Substitutions in a minibinder against a Modestobacter DUF1905 protein

The target is a DUF1905 domain-containing protein from an unclassified Modestobacter.

Target sequence: MTTTSQPVDAAFSCVIAKDGAFPTYLELPGSAEVLGTRRAVRVAGTLDGHPFAATLMPSGRGPHWLPLKKALCAQIGKSEAGAPVQVHLAERAG

Starting binder sequence: QDVHDDIMEILRNARANGESPEVAFKRGLRRIVRRELRFSAGDKELLAAFFKMHVKPYADEVAKYQ

All structures and binding outcomes here are predicted by computation, and none has been measured.

1. The first mutant has tyrosine in place of Phe50, which lies in the binder's third helix and rests against target Met57. The substitution is predicted to impair binding, so the starting design remains the current lead. The complex cannot be modelled reliably, leaving the new contacts unknown. One possibility is that the added hydroxyl fits poorly against the nonpolar methionine.

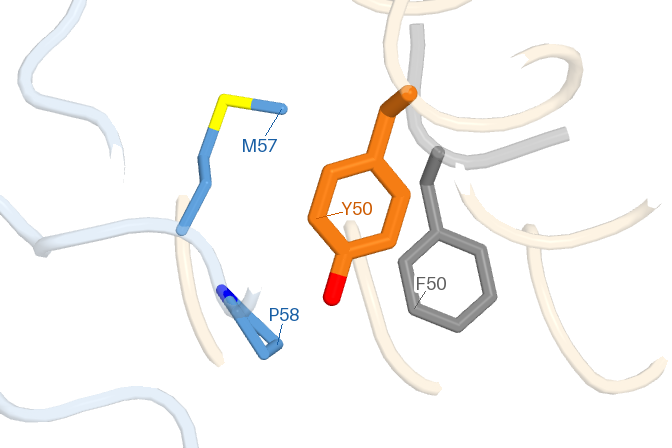
Tyrosine (orange) in place of binder Phe50 (gray), with target Met57 and Pro58 in blue. Throughout, dashed lines are the polar contacts of just the one model drawn; the text follows the consensus of the predictions, so the two can differ.

2. The third helix takes isoleucine in place of Leu46 and arginine in place of Met53. Leu46 touches target Phe22, Met57 and Pro67, while Met53 touches target Ala21, Ser59 and Trp65. Predicted binding is weaker, and both are dropped. No dependable bound structure emerges. A charge on this largely nonpolar surface could be costly, as could a beta-branched residue in the helix, but the two effects cannot be separated.

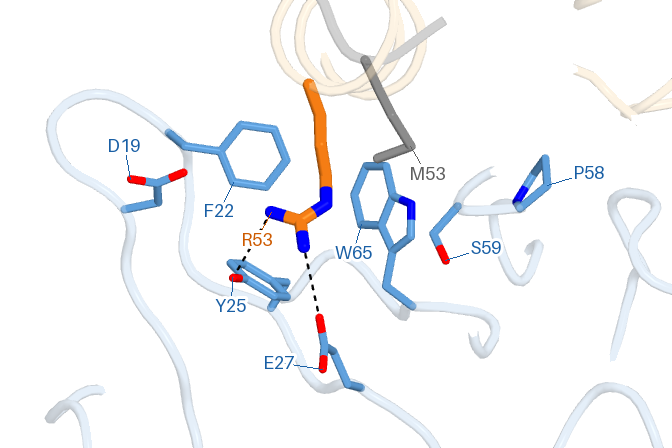
Arginine in place of binder Met53, with target Asp19, Phe22, Tyr25, Glu27, Pro58, Ser59 and Trp65.

3. This mutant has phenylalanine in place of Ala49 and lysine in place of Pro57, both in the third helix. Ala49 contacts target Ala21 and Phe22, and Pro57 has no consistent partner. The pair is predicted to improve binding, and the mutant becomes the current lead. Phe49 spreads across target Phe22, Tyr25, Met57 and Pro67, and Lys57 hydrogen-bonds to the backbone of target Ser59. The binder shifts, losing some contacts while its His4 reaches target Gly60 and Arg61. Either broader packing or removal of a helix-distorting proline could account for the gain.

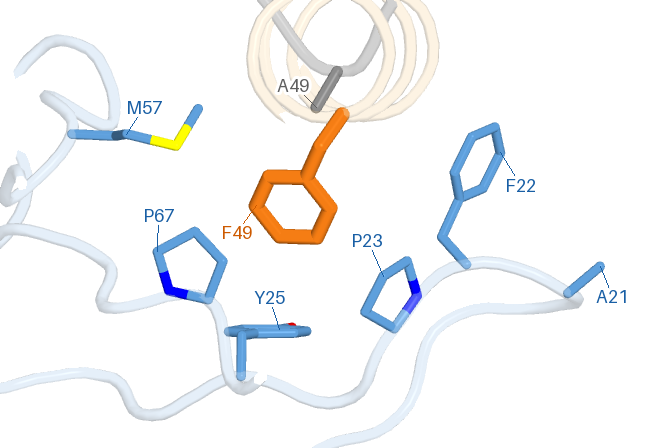
Phenylalanine in place of binder Ala49, with target Ala21, Phe22, Pro23, Tyr25, Met57 and Pro67.

4. Tryptophan in place of Phe39, a binder loop residue lying against target Arg42, comes with valine in place of Phe50, which touches target Met57 and Pro58. The mutant is expected to be a weaker binder than the current lead and is set aside. Trp39 still meets Arg42, but Val50 reaches only Met57, and binder Phe49 loses that methionine. Valine may be too short for the site, although the tryptophan could also contribute.

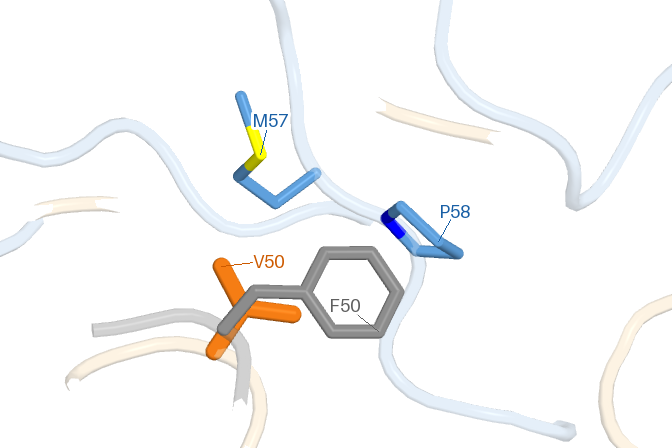
Valine in place of binder Phe50, with target Met57 and Pro58.

5. Glycine goes in place of Leu46, removing a side chain that sits against target Met57 and Pro67. Predicted binding is about the same, and the current lead keeps leucine. Gly46 only grazes Met57, while binder Leu37 comes into contact with it. That may compensate, or the leucine at position 46 may simply contribute little.

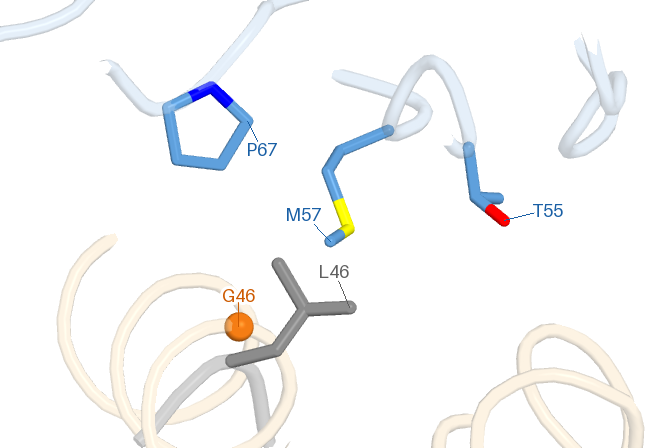
Glycine in place of binder Leu46, with target Thr55, Met57 and Pro67.

6. The second helix takes isoleucine in place of Glu36. The glutamate forms a salt bridge with target Arg39, hydrogen-bonds to the backbone of target Ala40 and touches target Pro58. Predicted binding is much weaker, and Glu36 stays. The mutant cannot be placed on the target with confidence. An isoleucine side chain can neither pair with arginine nor accept a hydrogen bond, which probably explains the loss.

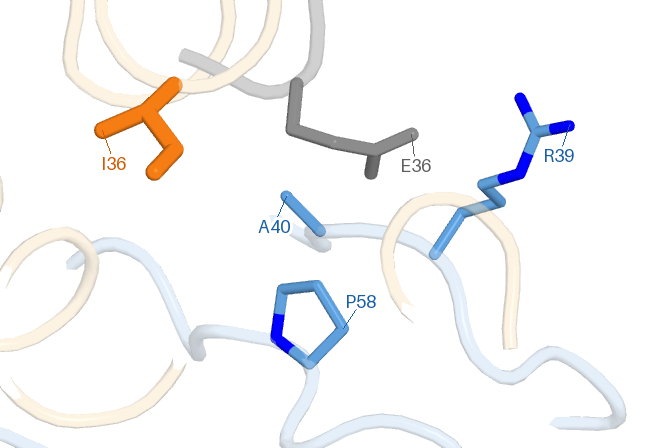
Isoleucine in place of binder Glu36, overlaid on the earlier design's pose, with target Arg39, Ala40 and Pro58.

7. This mutant combines glutamate in place of Asp6, in the first helix, with aspartate in place of Ser40, in the loop after the second. Asp6 just brushes target Arg39, and Ser40 hydrogen-bonds to target Thr55. It is expected to be a stronger binder, and both substitutions are carried forward. Glu6 makes no lasting contact, while Asp40 keeps the bond to Thr55. No new contact explains the gain, though extra negative charge may suit this arginine-rich face of the target.

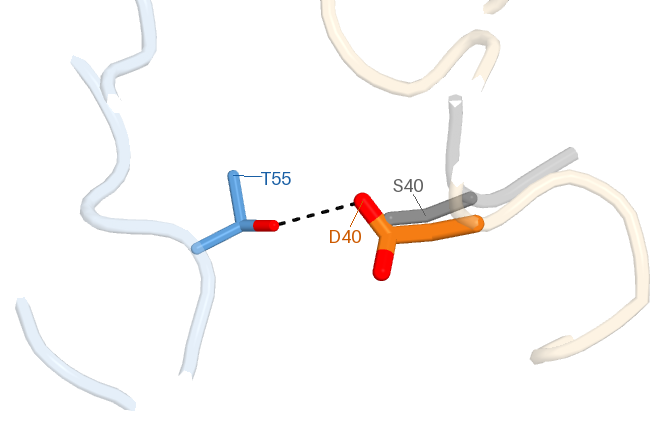
Aspartate in place of binder Ser40, with target Thr55.

8. Lysine stands in place of Ala63, a residue late in the third helix with no regular target contact. Predicted binding is essentially unchanged, so the current lead stands. The lysine finds no partner either, presumably because it lies too far from the interface.

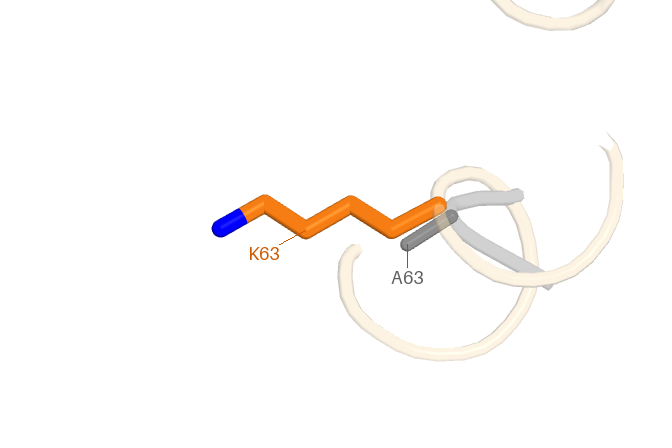
Lysine in place of binder Ala63, with no target residue near enough to be drawn.

9. Methionine is put in place of Phe50, whose ring lies against target Met57 and Pro58. The substitution is predicted to improve binding and joins the current lead. Met50 keeps both partners, while binder Glu36 gains contact with target Pro58 and binder Phe49 loses target Trp65. A long, flexible, nonpolar chain may fit this surface better than a rigid ring or a short valine.

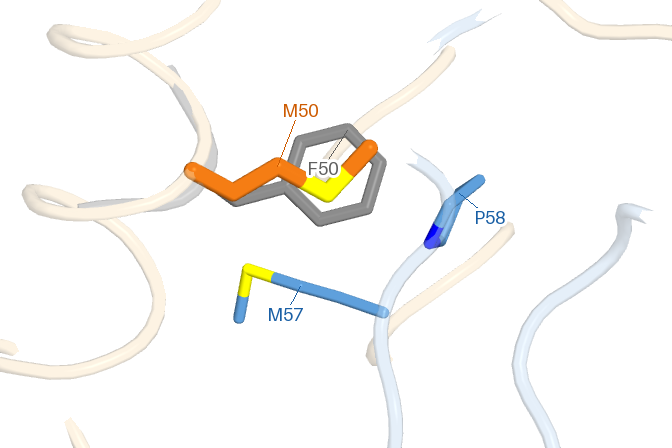
Methionine in place of binder Phe50, with target Met57 and Pro58.

10. The next mutant has valine in place of Leu37, in the second helix, and threonine in place of Glu45, in the third. Leu37 covers the target strand residues Thr55 and Met57, whereas Glu45 has no stable contact. Predicted binding is far weaker, and neither is kept. Val37 reaches only Met57, Thr45 touches target Pro23, and binder Phe39 and Phe49 lose target Arg42 and Met57, respectively. Shorter reach at position 37 is a plausible cause, but the mutant also loses a negative charge, and both new residues tend to be less favorable in helices.

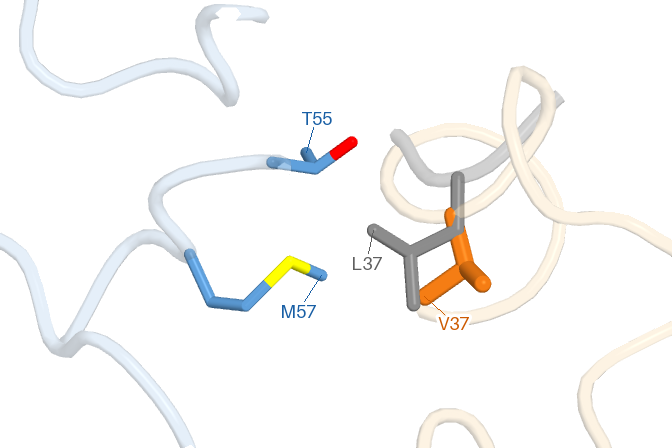
Valine in place of binder Leu37, with target Thr55 and Met57.

11. Histidine goes in place of Glu36, the binder residue that pairs with target Arg39 and bonds to the backbone of target Ala40. This is predicted to impair binding severely, and the current lead is retained. His36 lies against target Arg39 and Met57 but makes neither polar interaction. Together with the isoleucine result, this suggests that the site depends on the carboxylate and that packing cannot replace it.

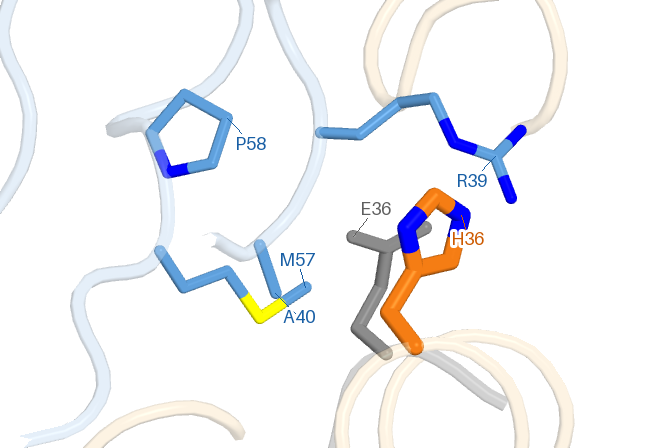
Histidine in place of binder Glu36, with target Arg39, Ala40, Met57 and Pro58.

12. Asparagine in place of Asp40 is paired with glutamate in place of Leu46. Asp40 hydrogen-bonds to target Thr55, and Leu46 touches target Met57 and Pro67. The mutant is expected to be a weaker binder and is dropped. Asn40 keeps the hydrogen bond and Glu46 forms a salt bridge with target Lys69, but binder Leu37, Phe39 and Met50 all lose some packing. The new bridge may not repay the cost of a charge beside Met57, or the charge removed at position 40 may matter.

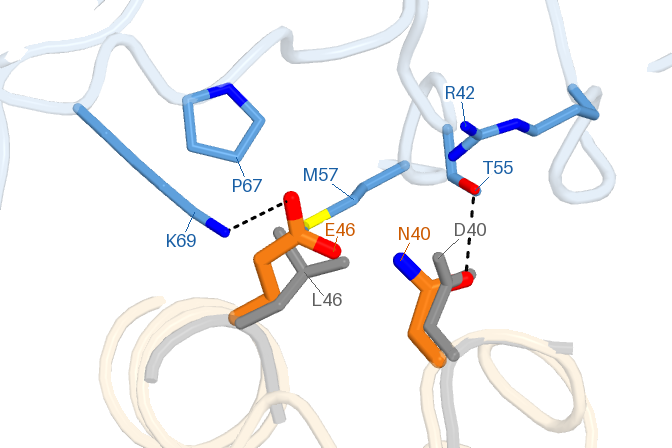
Glutamate in place of binder Leu46 and asparagine in place of Asp40, with target Arg42, Thr55, Met57, Pro67 and Lys69.

13. Here the binder has lysine in place of Arg31 and glutamate in place of Asp40. Arg31, in the second helix, has no persistent target contact, and Asp40 bonds to target Thr55. Predicted binding is about level with the current lead, which stays. Lys31 also lacks a partner, while Glu40 keeps the hydrogen bond and leans against Thr55. The loop seems to accept an acidic side chain of either length.

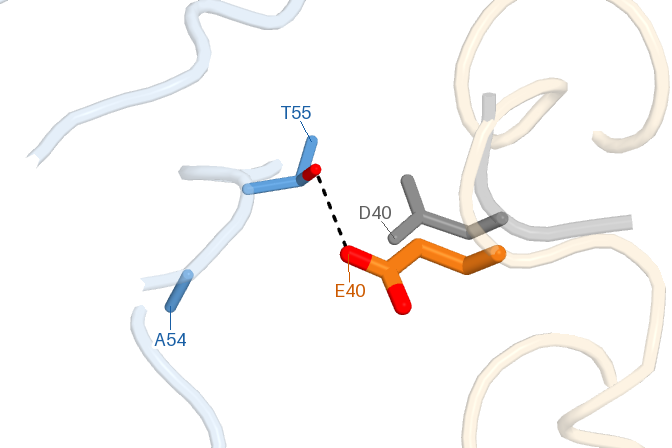
Glutamate in place of binder Asp40, with target Ala54 and Thr55.

14. Lysine in place of Arg35 accompanies leucine in place of Lys57. Binder Arg35 sits near the like charge of target Arg39, and binder Lys57 touches target Ser59 and bonds to its backbone. The pair is predicted to leave binding much as it was and is not adopted. Lys35 remains a positive charge near Arg39, and Leu57 touches Ser59 without the hydrogen bond. That bond may be dispensable, or a new salt bridge from binder Glu6 to target Arg39 may offset its loss.

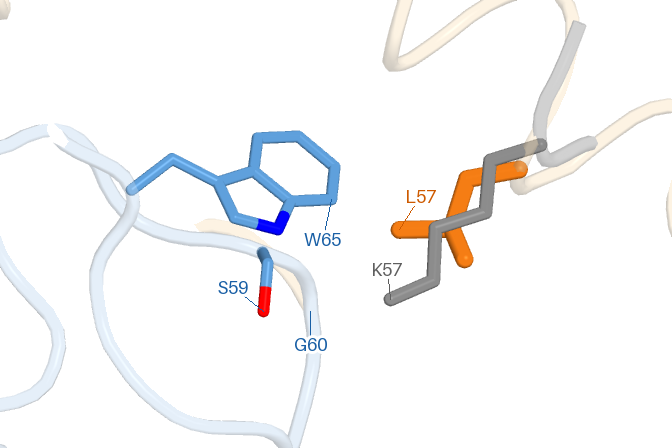
Leucine in place of binder Lys57, with target Ser59, Gly60 and Trp65.

15. The third helix takes methionine in place of Lys57 and phenylalanine in place of Tyr58. Lys57 bonds to the backbone of target Ser59, and Tyr58 only skims target Gly60. This mutant is expected to be a much weaker binder, and both are discarded. The new methionine lies against target Ser59 and Arg61, Phe58 has no regular partner, and the salt bridge from binder Asp5 to target Arg61 disappears. Lost polar contacts with this target loop may contribute, but neither substitution can be singled out.

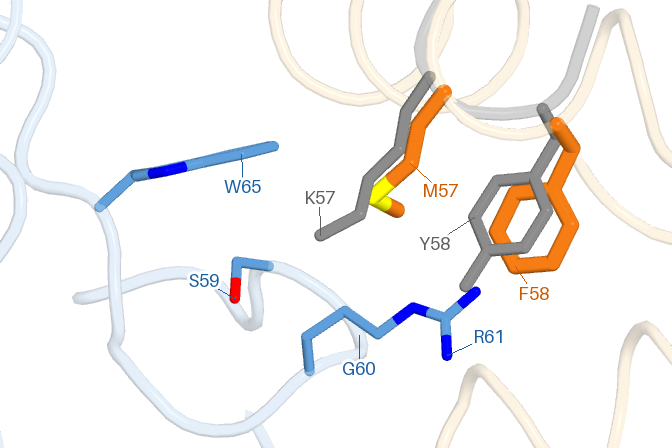
Methionine in place of binder Lys57 and phenylalanine in place of Tyr58, with target Ser59, Gly60, Arg61 and Trp65.

16. Tryptophan is put in place of Tyr58, which makes only glancing contact with target Gly60. Predicted binding is stronger, and this mutant becomes the current lead. Trp58 has no sustained target contact, binder Lys57 lets go of target Ser59, and binder Asp2 gains a salt bridge with target Arg38. That bridge also appears in the previous mutant, so the contacts do not explain the improvement.

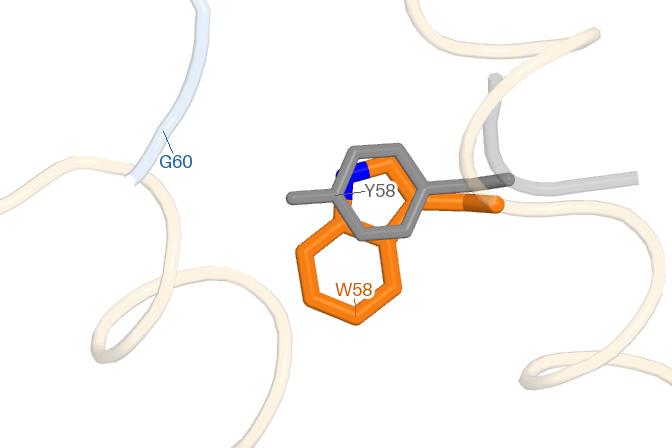
Tryptophan in place of binder Tyr58, with target Gly60.

17. The binder loop receives tyrosine in place of Phe39 and glutamate in place of Asp43. Phe39 touches target Met1 and Arg42, and Asp43 forms a salt bridge with target Lys69. Predicted binding hardly changes, and neither is carried forward. Tyr39 keeps Arg42 but not Met1, and Glu43 preserves the bridge. Retaining a ring and an acid is probably enough here.

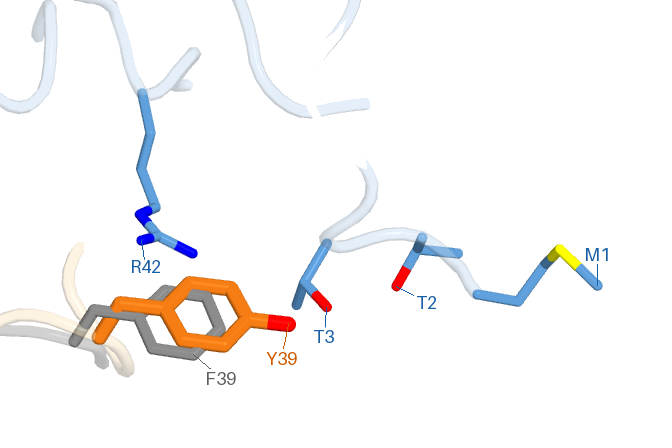
Tyrosine in place of binder Phe39, with target Met1, Thr2, Thr3 and Arg42.

18. This mutant has histidine in place of Phe39 and alanine in place of Phe49. Phe39 meets target Met1 and Arg42, while Phe49 spans target Pro23, Tyr25, Met57, Trp65 and Pro67. It is expected to bind about as well as the current lead, which is kept. His39 stays against Arg42, Ala49 touches only Pro23, and binder Lys57 picks up target Trp65. Despite its broad contacts, Phe49 may add little, which suggests, without proving it, that replacing binder Pro57 matters more in mutant 3.

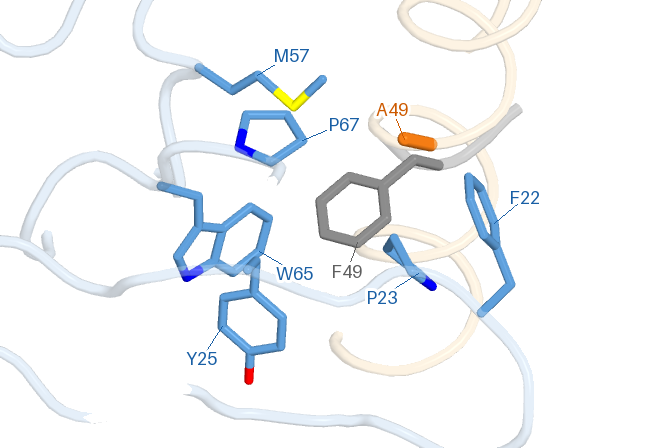
Alanine in place of binder Phe49, with target Phe22, Pro23, Tyr25, Met57, Trp65 and Pro67.

19. Phenylalanine goes in place of His54, a third-helix residue that hydrogen-bonds to the backbone of target Pro58 and touches target Ser59 and Trp65. The substitution is predicted to impair binding and is not kept. Phe54 contacts target Pro58, Ser59, Gly60 and Trp65 but cannot make that bond, and binder His4 and Asp5 lose target Arg61. These losses appear to outweigh both the wider packing and new hydrogen bonds from binder Lys57 and Trp58 to the same target loop.

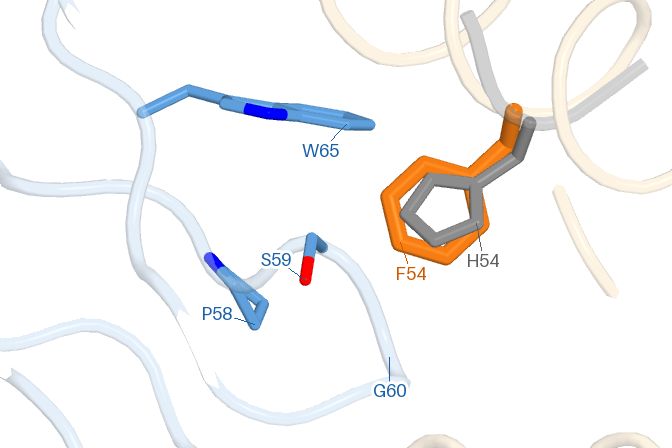
Phenylalanine in place of binder His54, with target Pro58, Ser59, Gly60 and Trp65.

The best design overall is mutant 16, which differs from the start by carrying Glu6, Asp40, Phe49, Met50, Lys57 and Trp58. Its predicted binding is much stronger than that of the starting design, and its interface is modelled with confidence.

Final binder sequence: QDVHDEIMEILRNARANGESPEVAFKRGLRRIVRRELRFDAGDKELLAFMFKMHVKKWADEVAKYQ

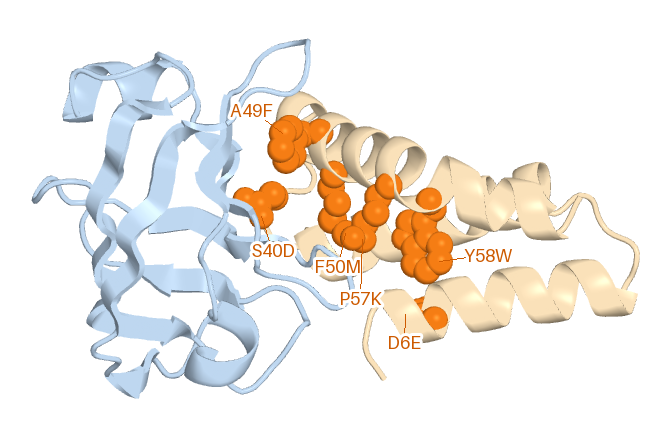
The whole final complex, with the target pale blue, the binder pale orange and side chains that differ from the start as orange spheres.

Against this target, the predictions favor a nonpolar patch over target Met57, bordered by acidic side chains. The clearest requirement is binder Glu36, which engages target Arg39 and the Ala40 backbone. Either acid serves at binder position 40, facing target Thr55, and at position 43, facing target Lys69. Binder Asp2 and Asp5 pair with target Arg38 and Arg61, though neither is tested by substitution. Within the patch, the predictions favor flexible methionine at binder position 50 and probably leucine at 37, with a hydrogen-bonding histidine nearby at 54. Tryptophan is favored at binder position 58 for reasons the contacts leave open.

Binder positions 46 and 49 appear to tolerate small residues, and position 39 accepts several kinds of ring. The substitutions to avoid are those that remove the carboxylate at 36, put tyrosine at 50 or trade the hydrogen bond at 54 for more packing. Paired substitutions also argue, less firmly, against valine at 37 or 50, a charge at 46 or 53, and methionine at 57 combined with phenylalanine at 58.